# Reshaping a nanobody against a DUF4440 domain-containing protein

A lone tryptophan stood out in the binding site of the target, a DUF4440 domain-containing protein. It lay on a strand, in a site that also drew on leucine-bearing helices and serine-rich loops. A script chose replacements in a nanobody, building each variant on the best design so far, the baseline. All structures, and all verdicts on stronger, weaker or unchanged binding, were computed rather than measured.

Target sequence: MQAAVDGEMRLLDPEVRASPDRVLELLDPEFTEIGASGRWWDVESILTVTSGGSISPESPVKVSDMSGAVLAPGIVHLTYFADNQGRRVWRSSLWRSTETGWRLYFHQGTSAG

Starting nanobody: QVQLQESGGGLVQAGGSLRLSCTTSGFDIDNYVLSWFRQAPGEEREFVGAIIVSRDKTYYADSVKGRFTISRDNAKNTFYLQMNSLKTEDTAVYYCAAYRPRIFDDDPPESKSYWGQGTQVTVSS

Predicted structure:
């Protein structure tokens, strides 16, 4: 439980997100994501598609309503609300334990409108 | 401040080889994905390959796997695209780029993509 929560919070940390190595350390090789925009992503596409080009002041993502459940041994489901400078998204993540640590297997964001 | 500049383009016969260079300045390349893209006239820009310098890990588009190799120099200011077994379909303007990964459909801090000016590669039959 706590390792998955800690991993999720790192992927929301601006310093971690600015480092390809730190991001990749937290991702499962089979990682996929459905973004709040409706776009599908995997490890390759998050590395091969350039940034959106938007220039915004950096600020921490505000997390609330974090909830976790152990669905099976080594599998944790997290849900939470994220507010990034007014971009409000409900987020859902599946973390799984591996021999090298906990890895994000799946993530989905849903715009909270 | 941030600059990327391609060099090494030119005319080459099919089956031949060419090595492109991208010289970088104004940023720490260990904190970026470094990539090559290409664009033929009338077509969309296409990903060719990338290197994560801090992990010494490379990724390639299926169309170039086994023929193209990305590497970097020890000074960490230049990375290369070695193109072997070139085909006429490889004809394009090649661009180098630096950017940070996008996770959770959010832009990272200082999330700009930086691009070189491009270098022409022409593969004749």
């Amino acid at each position: 439980m706590q390792a998955a929560v800690d991993g999720e919070m790192r992927l929301l940390d601006p310093e971690v997100r600015a480092s390809p190595d730190r991001v990749l350390e937290l991702l499962d090789p089979e990682f996929t994501e459905i973004g709040a925009s409706g776009r599908w992503w995997d490890v390759e596409s998050i590395l091969t598609v350039t940034s959106g080009g938007s220039i915004s002041p950096e600020s921490p993502v505000k997390v609330s309503d974090m909830s976790g459940a152990v669905l099976a041994p080594g599998i944790v489901h997290l849900t939470y609300f994220a507010d990034n400078q007014g971009r409000r998204v409900w987020r859902s993540s599946l973390w799984r334990s591996t021999e090298t640590g906990w890895r994000l297997y799946f993530h989905q964001g849903t715009s909270a409108g | 401040q941030v600059q990327l500049q391609e060099s090494g383009g030119g005319l080459v016969q099919a089956g031949g080889s060419l090595r492109l260079s991208c010289t970088t300045s104004g940023f720490d390349i260990d904190n970026y994905v470094l990539s090559w893209f290409r664009q033929a006239p009338g077509e969309e820009r296409e990903f060719v390959g990338a290197i994560i310098v801090s992990r010494d890990k490379t990724y390639y588009a299926d169309s170039v796997k086994g023929r193209f190799t990305i590497s970097r120099d020890n000074a960490k200011n230049t990375f290369y695209l070695q193109m072997n077994s070139l085909k006429t379909e490889d004809t394009a303007v090649y661009y180098c780029a630096a950017y940070r990964p996008r996770i959770f459909d959010d832009d990272p801090p200082e999330s700009k993509s930086y691009w070189g000016q491009g270098t022409q590669v022409t593969v004749s039959s």

## F104Y + K112L

F104Y + K112L, both in the binder's CDR3 loop, ranked worse than the starting design. F104 had nestled against target L11, L12, L104 and H107, and K112 against target I55. The variant could not be placed reliably, so neither replacement could be singled out.

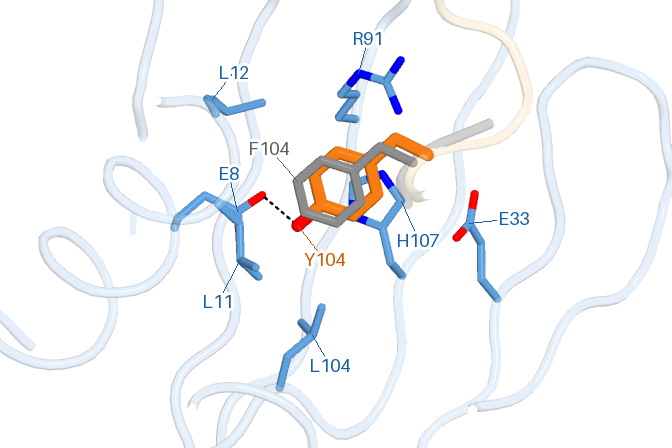
F104Y near target E8, L11, L12 and H107, with the old side chain gray, the new one orange and target residues blue. These views use one predicted model apiece and draw its polar contacts as dashes; a bond that most other predictions lack is treated as absent in the text.

## R55Y

R55Y, in CDR2, ranked level with the baseline. The arginine had formed a salt bridge with target D21 and a hydrogen bond to its backbone. Tyrosine gave up both but still touched target D21 and L24, suggesting that those polar links were dispensable here. The baseline kept R55.

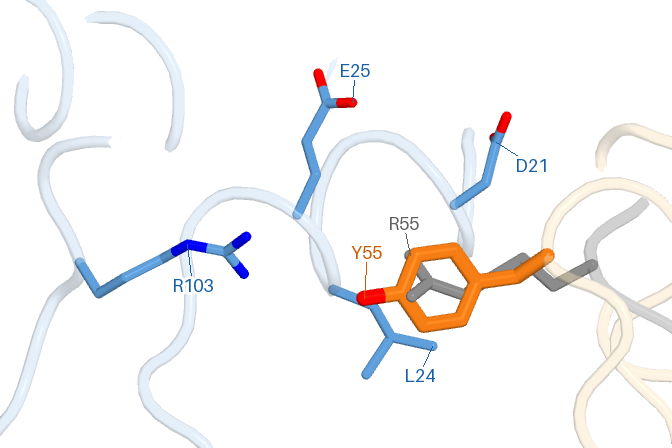
R55Y beside target D21, L24 and E25.

## F104Y + D105E

The calculation favored F104Y + D105E, and this CDR3 pair entered the baseline. Y104 stayed against target L104 and H107 and gained a hydrogen bond to target E8. E105 preserved the aspartate's bonds to target E33 and S37, while its longer side chain also hydrogen-bonded to target W41 and the A36 backbone. Better-satisfied polar groups plausibly helped, although the two contributions were not separated.

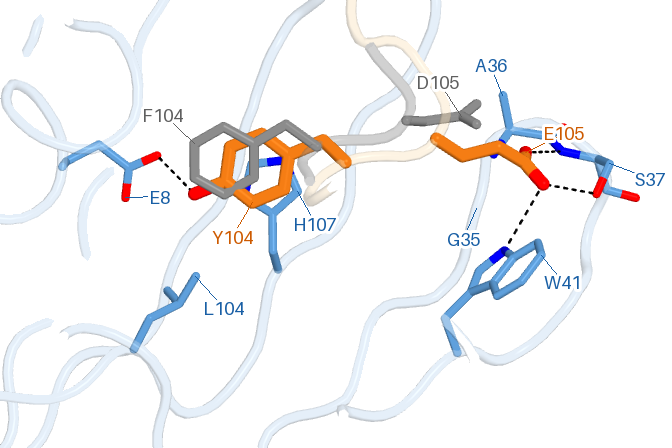
F104Y + D105E with target E8, A36, S37, W41 and H107.

## I52Y

I52Y underperformed severely in silico. This CDR2 isoleucine had rested against target D21 and L24, and no dependable arrangement emerged with tyrosine. The ring may have been too bulky to fit beside that helix.

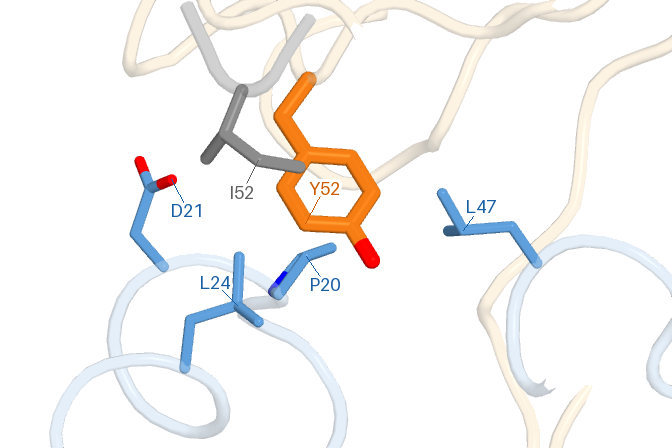
I52Y near target P20, D21, L24 and L47.

## Y104H + S113L

Y104H + S113L ranked far worse. In the baseline's CDR3, Y104 had bonded to target E8 and S113 had touched target T50. The modelled complex was too uncertain to show what either new side chain did.

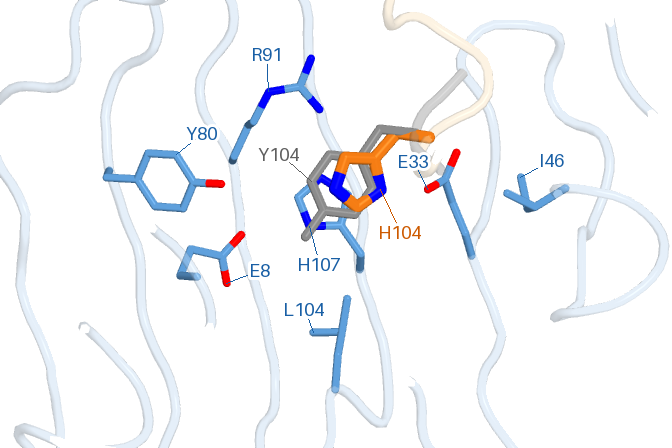
Y104H among target E8, R91, L104 and H107.

## R55K + Y104H

R55K + Y104H was strongly disfavored by the calculation. Lysine moved the CDR2 salt bridge from target D21 to E25. Histidine hydrogen-bonded to target H107 but no longer reached target E8 or L104. The smaller ring may have filled the site less well, though the lysine could also have contributed.

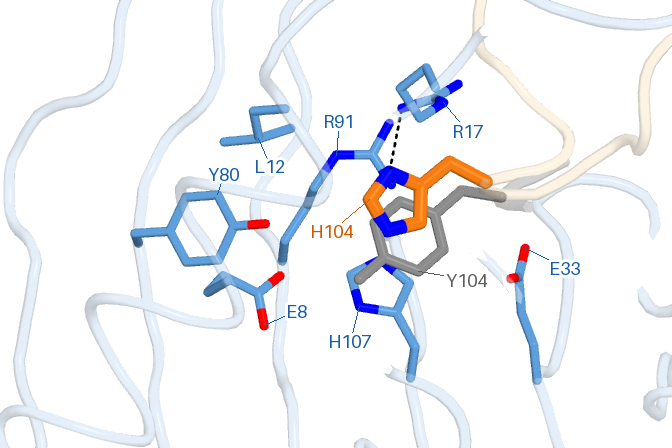
Y104H with target E8, E33, R91 and H107.

## I103L + S113A

I103L + S113A outperformed the baseline in silico, and both CDR3 replacements were carried forward. I103 had contacted target R17 and V23, whereas leucine reached target L11 and F31 and restored a bond from its own backbone to R17. A113 touched target T50, as serine had. Branching farther from the backbone may have suited the hydrophobic patch, but leucine was not tested alone.

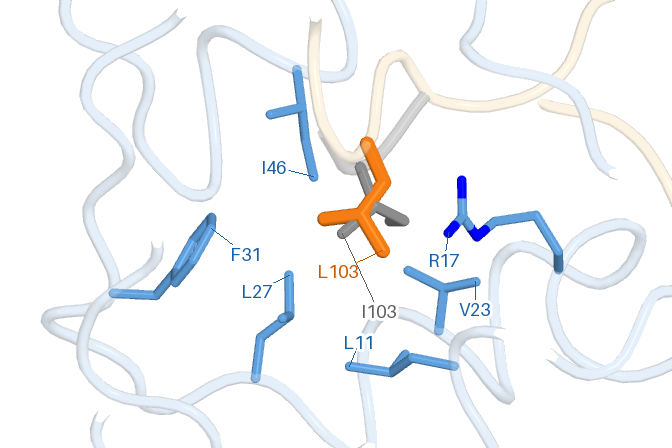
I103L among target L11, R17, V23 and F31.

## S54Y + P108Q

The pair S54Y + P108Q ranked much worse. In CDR2, tyrosine firmed up a glancing contact with target D21. In CDR3, P108 had lain against target N84 and R87 and shared a backbone hydrogen bond with target S54; glutamine engaged target G53 instead. Losing proline's rigidity was one possible cause.

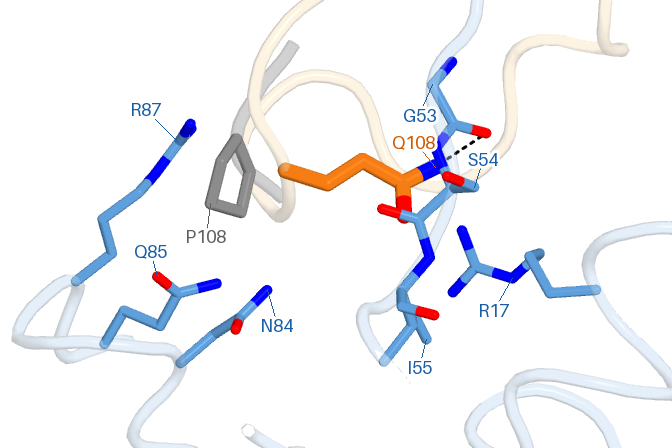
P108Q near target G53, S54, N84 and R87.

## R102P + K112T

The calculation disfavored R102P + K112T. R102, in CDR3, had stretched across target W41, V49 and G52 and bonded to the backbones of target I46 and S51. Proline, which lacks both that reach and a backbone NH, retained only the V49 contact. Binder position 112 had no consistent partner before or after, making proline the likelier cause.

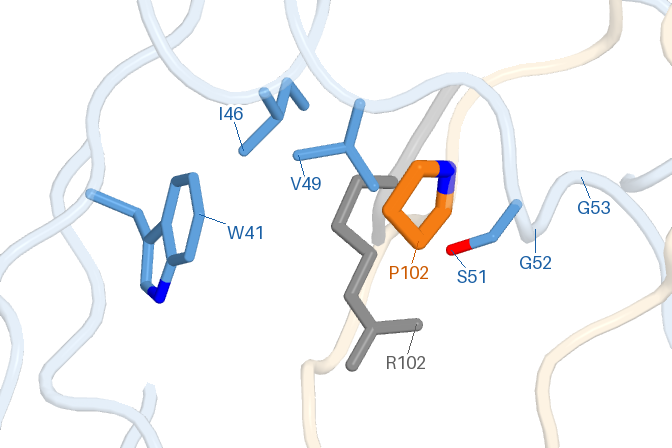
R102P beside target W41, I46, V49 and S51.

## N31L + P101N

N31L + P101N underperformed by a wide margin in silico. N31, in CDR1, had only grazed the target, while P101, in CDR3, had fitted against target P20, I46 and L47. A polar amide might suit that nonpolar surface poorly, but no trustworthy structure was obtained to support the idea.

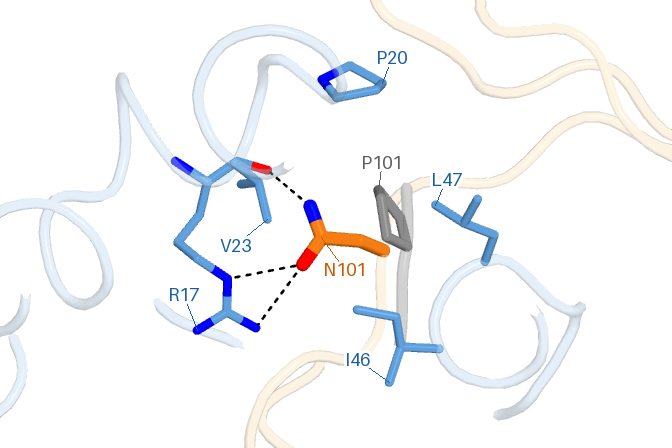
P101N near target P20, I46 and L47.

## D106Q

On its own, D106Q ranked far below the baseline. This CDR3 aspartate had touched target V89 and sat close to the like-charged target E33. Glutamine removed that repulsion but merely brushed target R87 and R91, and binder R102 and P108 lost hydrogen bonds. Negative charge near those target arginines may have helped position the loop.

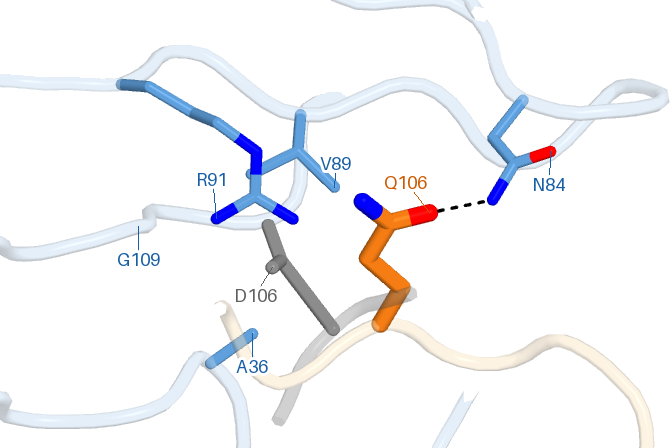
D106Q with target A36, V89 and R91.

## P101I + R102P

P101I + R102P was heavily disfavored by the calculation. I101 gained target V23 and L24 but left L47. Proline at binder position 102 again forfeited the contact with target W41 and the backbone bond to I46. Moving the proline along by one residue probably distorted this stretch of CDR3.

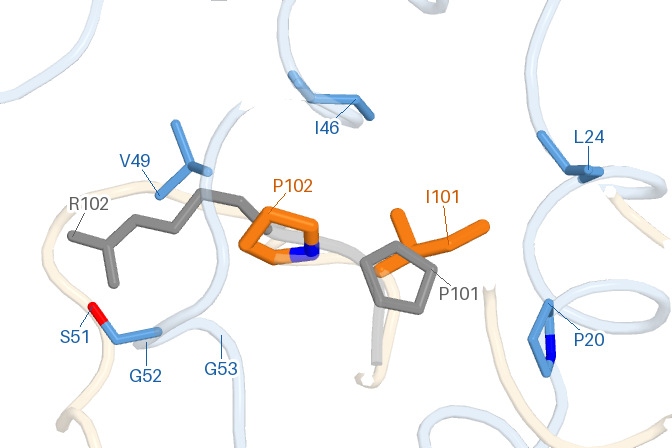
P101I + R102P near target P20, L24, I46 and V49.

## R102P + P109D

R102P + P109D ranked far worse. P102 touched target I46 and V49 without the arginine's hydrogen bonds. P109 had skimmed target G52 and R87, and aspartate found no lasting partner. Binder Y104 and E105 also lost hydrogen bonds, suggesting a disturbance that spread along CDR3.

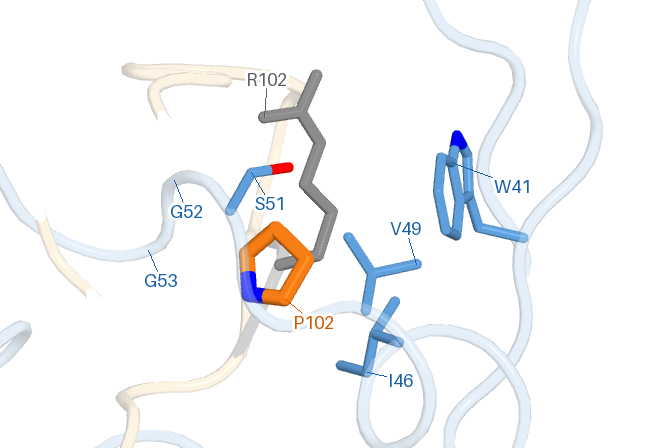
R102P with target W41, I46, V49 and G52.

## D107W

D107W was favored by the calculation and joined the baseline. The CDR3 aspartate had formed salt bridges with target R17 and R91. Tryptophan instead lay against both arginines and reached the nonpolar target residues L12, V61 and A82, while binder E110 gained contact with target P14 and R17. An indole suits both hydrocarbon and guanidinium neighbors, and burying it apparently outweighed the lost charge pairing.

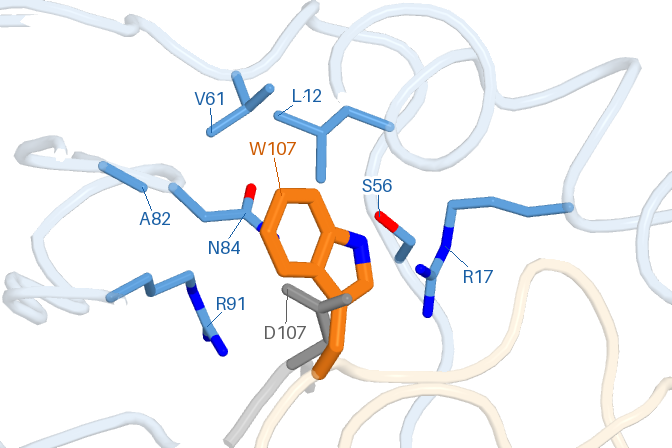
D107W among target L12, R17, V61, A82 and R91.

## N31I + R55Y

N31I + R55Y greatly underperformed the new baseline in silico. Binder position 31 remained peripheral, while Y55 lost the arginine's hold on target D21 and L24 altogether. R55Y alone had been neutral earlier, so N31I, the altered CDR3 or their combination with it may have mattered; the contacts did not settle which.

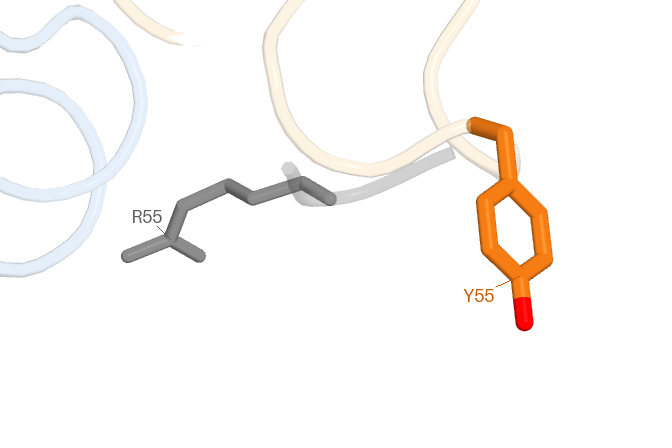
R55Y, with the old binder laid onto the new pose and no target residue close enough to draw.

## D30W + R100H

The calculation had no clear preference about D30W + R100H, and the baseline stood. In CDR1, tryptophan only grazed target P20, as aspartate had. In CDR3, histidine reproduced the arginine's contact with target A18 and the hydrogen bond to its backbone, consistent with the unchanged ranking.

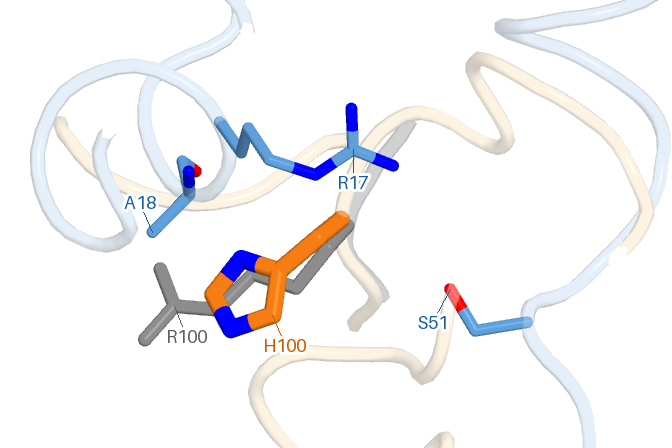
R100H beside target R17, A18 and S51.

## D106F

D106F ranked much worse. Phenylalanine gave up the salt bridge that aspartate now made with target R91 and met target L12, R17, P57 and V61, largely the surface that binder W107 had occupied. Binder E105 also lost its backbone bond to target E33. The neighboring rings may have competed for one pocket.

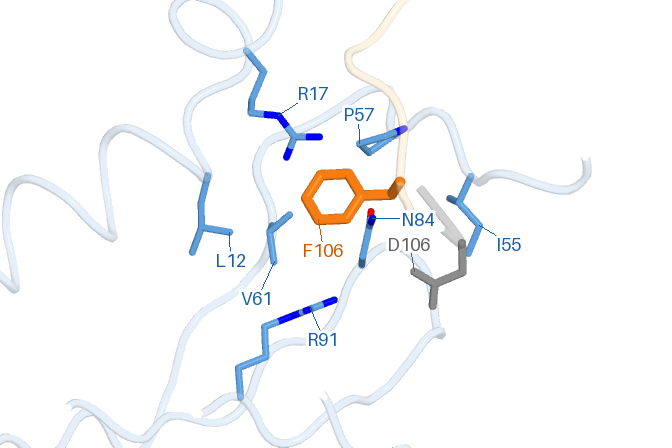
D106F near target L12, R17, P57 and V61, with the old binder laid onto the new pose.

## Y99H + Y104S

The calculation strongly disfavored Y99H + Y104S. Y99 had covered target L47 and T50 and bonded to the L47 backbone, whereas histidine scarcely reached L47. S104 turned to target E33 and W41, leaving E8, L12, L104 and H107, and the nanobody shifted on the target. Shrinking both CDR3 tyrosines probably removed anchors, though their shares were unresolved.

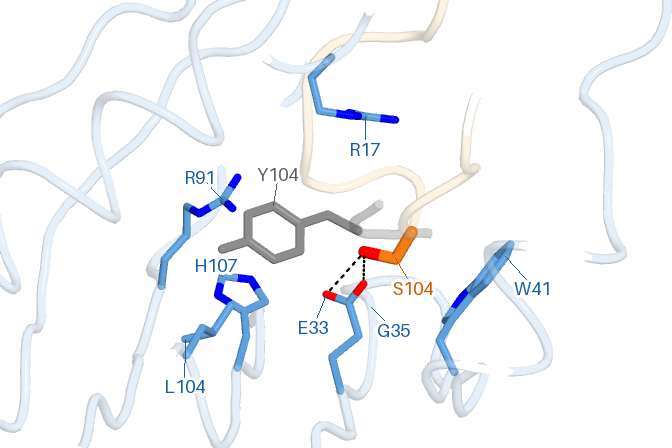
Y104S with target E33, W41, L104 and H107.

## The final design

The best design combined I103L + F104Y + D105E + D107W + S113A. It ranked far better than the start, and its interface was predicted with confidence.

Final nanobody: QVQLQESGGGLVQAGGSLRLSCTTSGFDIDNYVLSWFRQAPGEEREFVGAIIVSRDKTYYADSVKGRFTISRDNAKNTFYLQMNSLKTEDTAVYYCAAYRPRLYEDWPPESKAYWGQGTQVTVSS

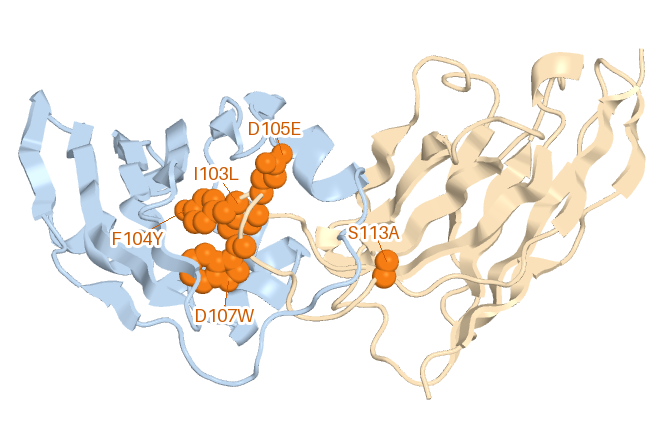
The whole final complex, with the target pale blue, the binder pale orange and side chains that differ from the start as orange spheres.

## What the target wants from a binder

The predictions favored an interface carried by CDR3 positions 103 to 107. The preferred run was leucine against target L11 and F31, tyrosine reaching target E8, glutamate bonding to target S37 and W41, aspartate near target R91, and tryptophan among target L12, R17, V61, A82 and R91. Of the adopted replacements, only D107W showed its benefit in isolation.

They also favored keeping binder Y99, P101 and R102 against the target stretch from W41 to T50, along with proline at binder position 108 and isoleucine at 52. Binder positions 30 and 100 tolerated change without gain, and position 55 did so only in one setting.

The changes to avoid, by these predictions, were tyrosine at binder position 52 and loss of the acid at 106. Proline at 102 and smaller residues at 104 also appeared only in disfavored variants, though always with another replacement. A large aromatic ring was favored at 107, where a pocket could receive it, yet adding another right beside it was strongly disfavored.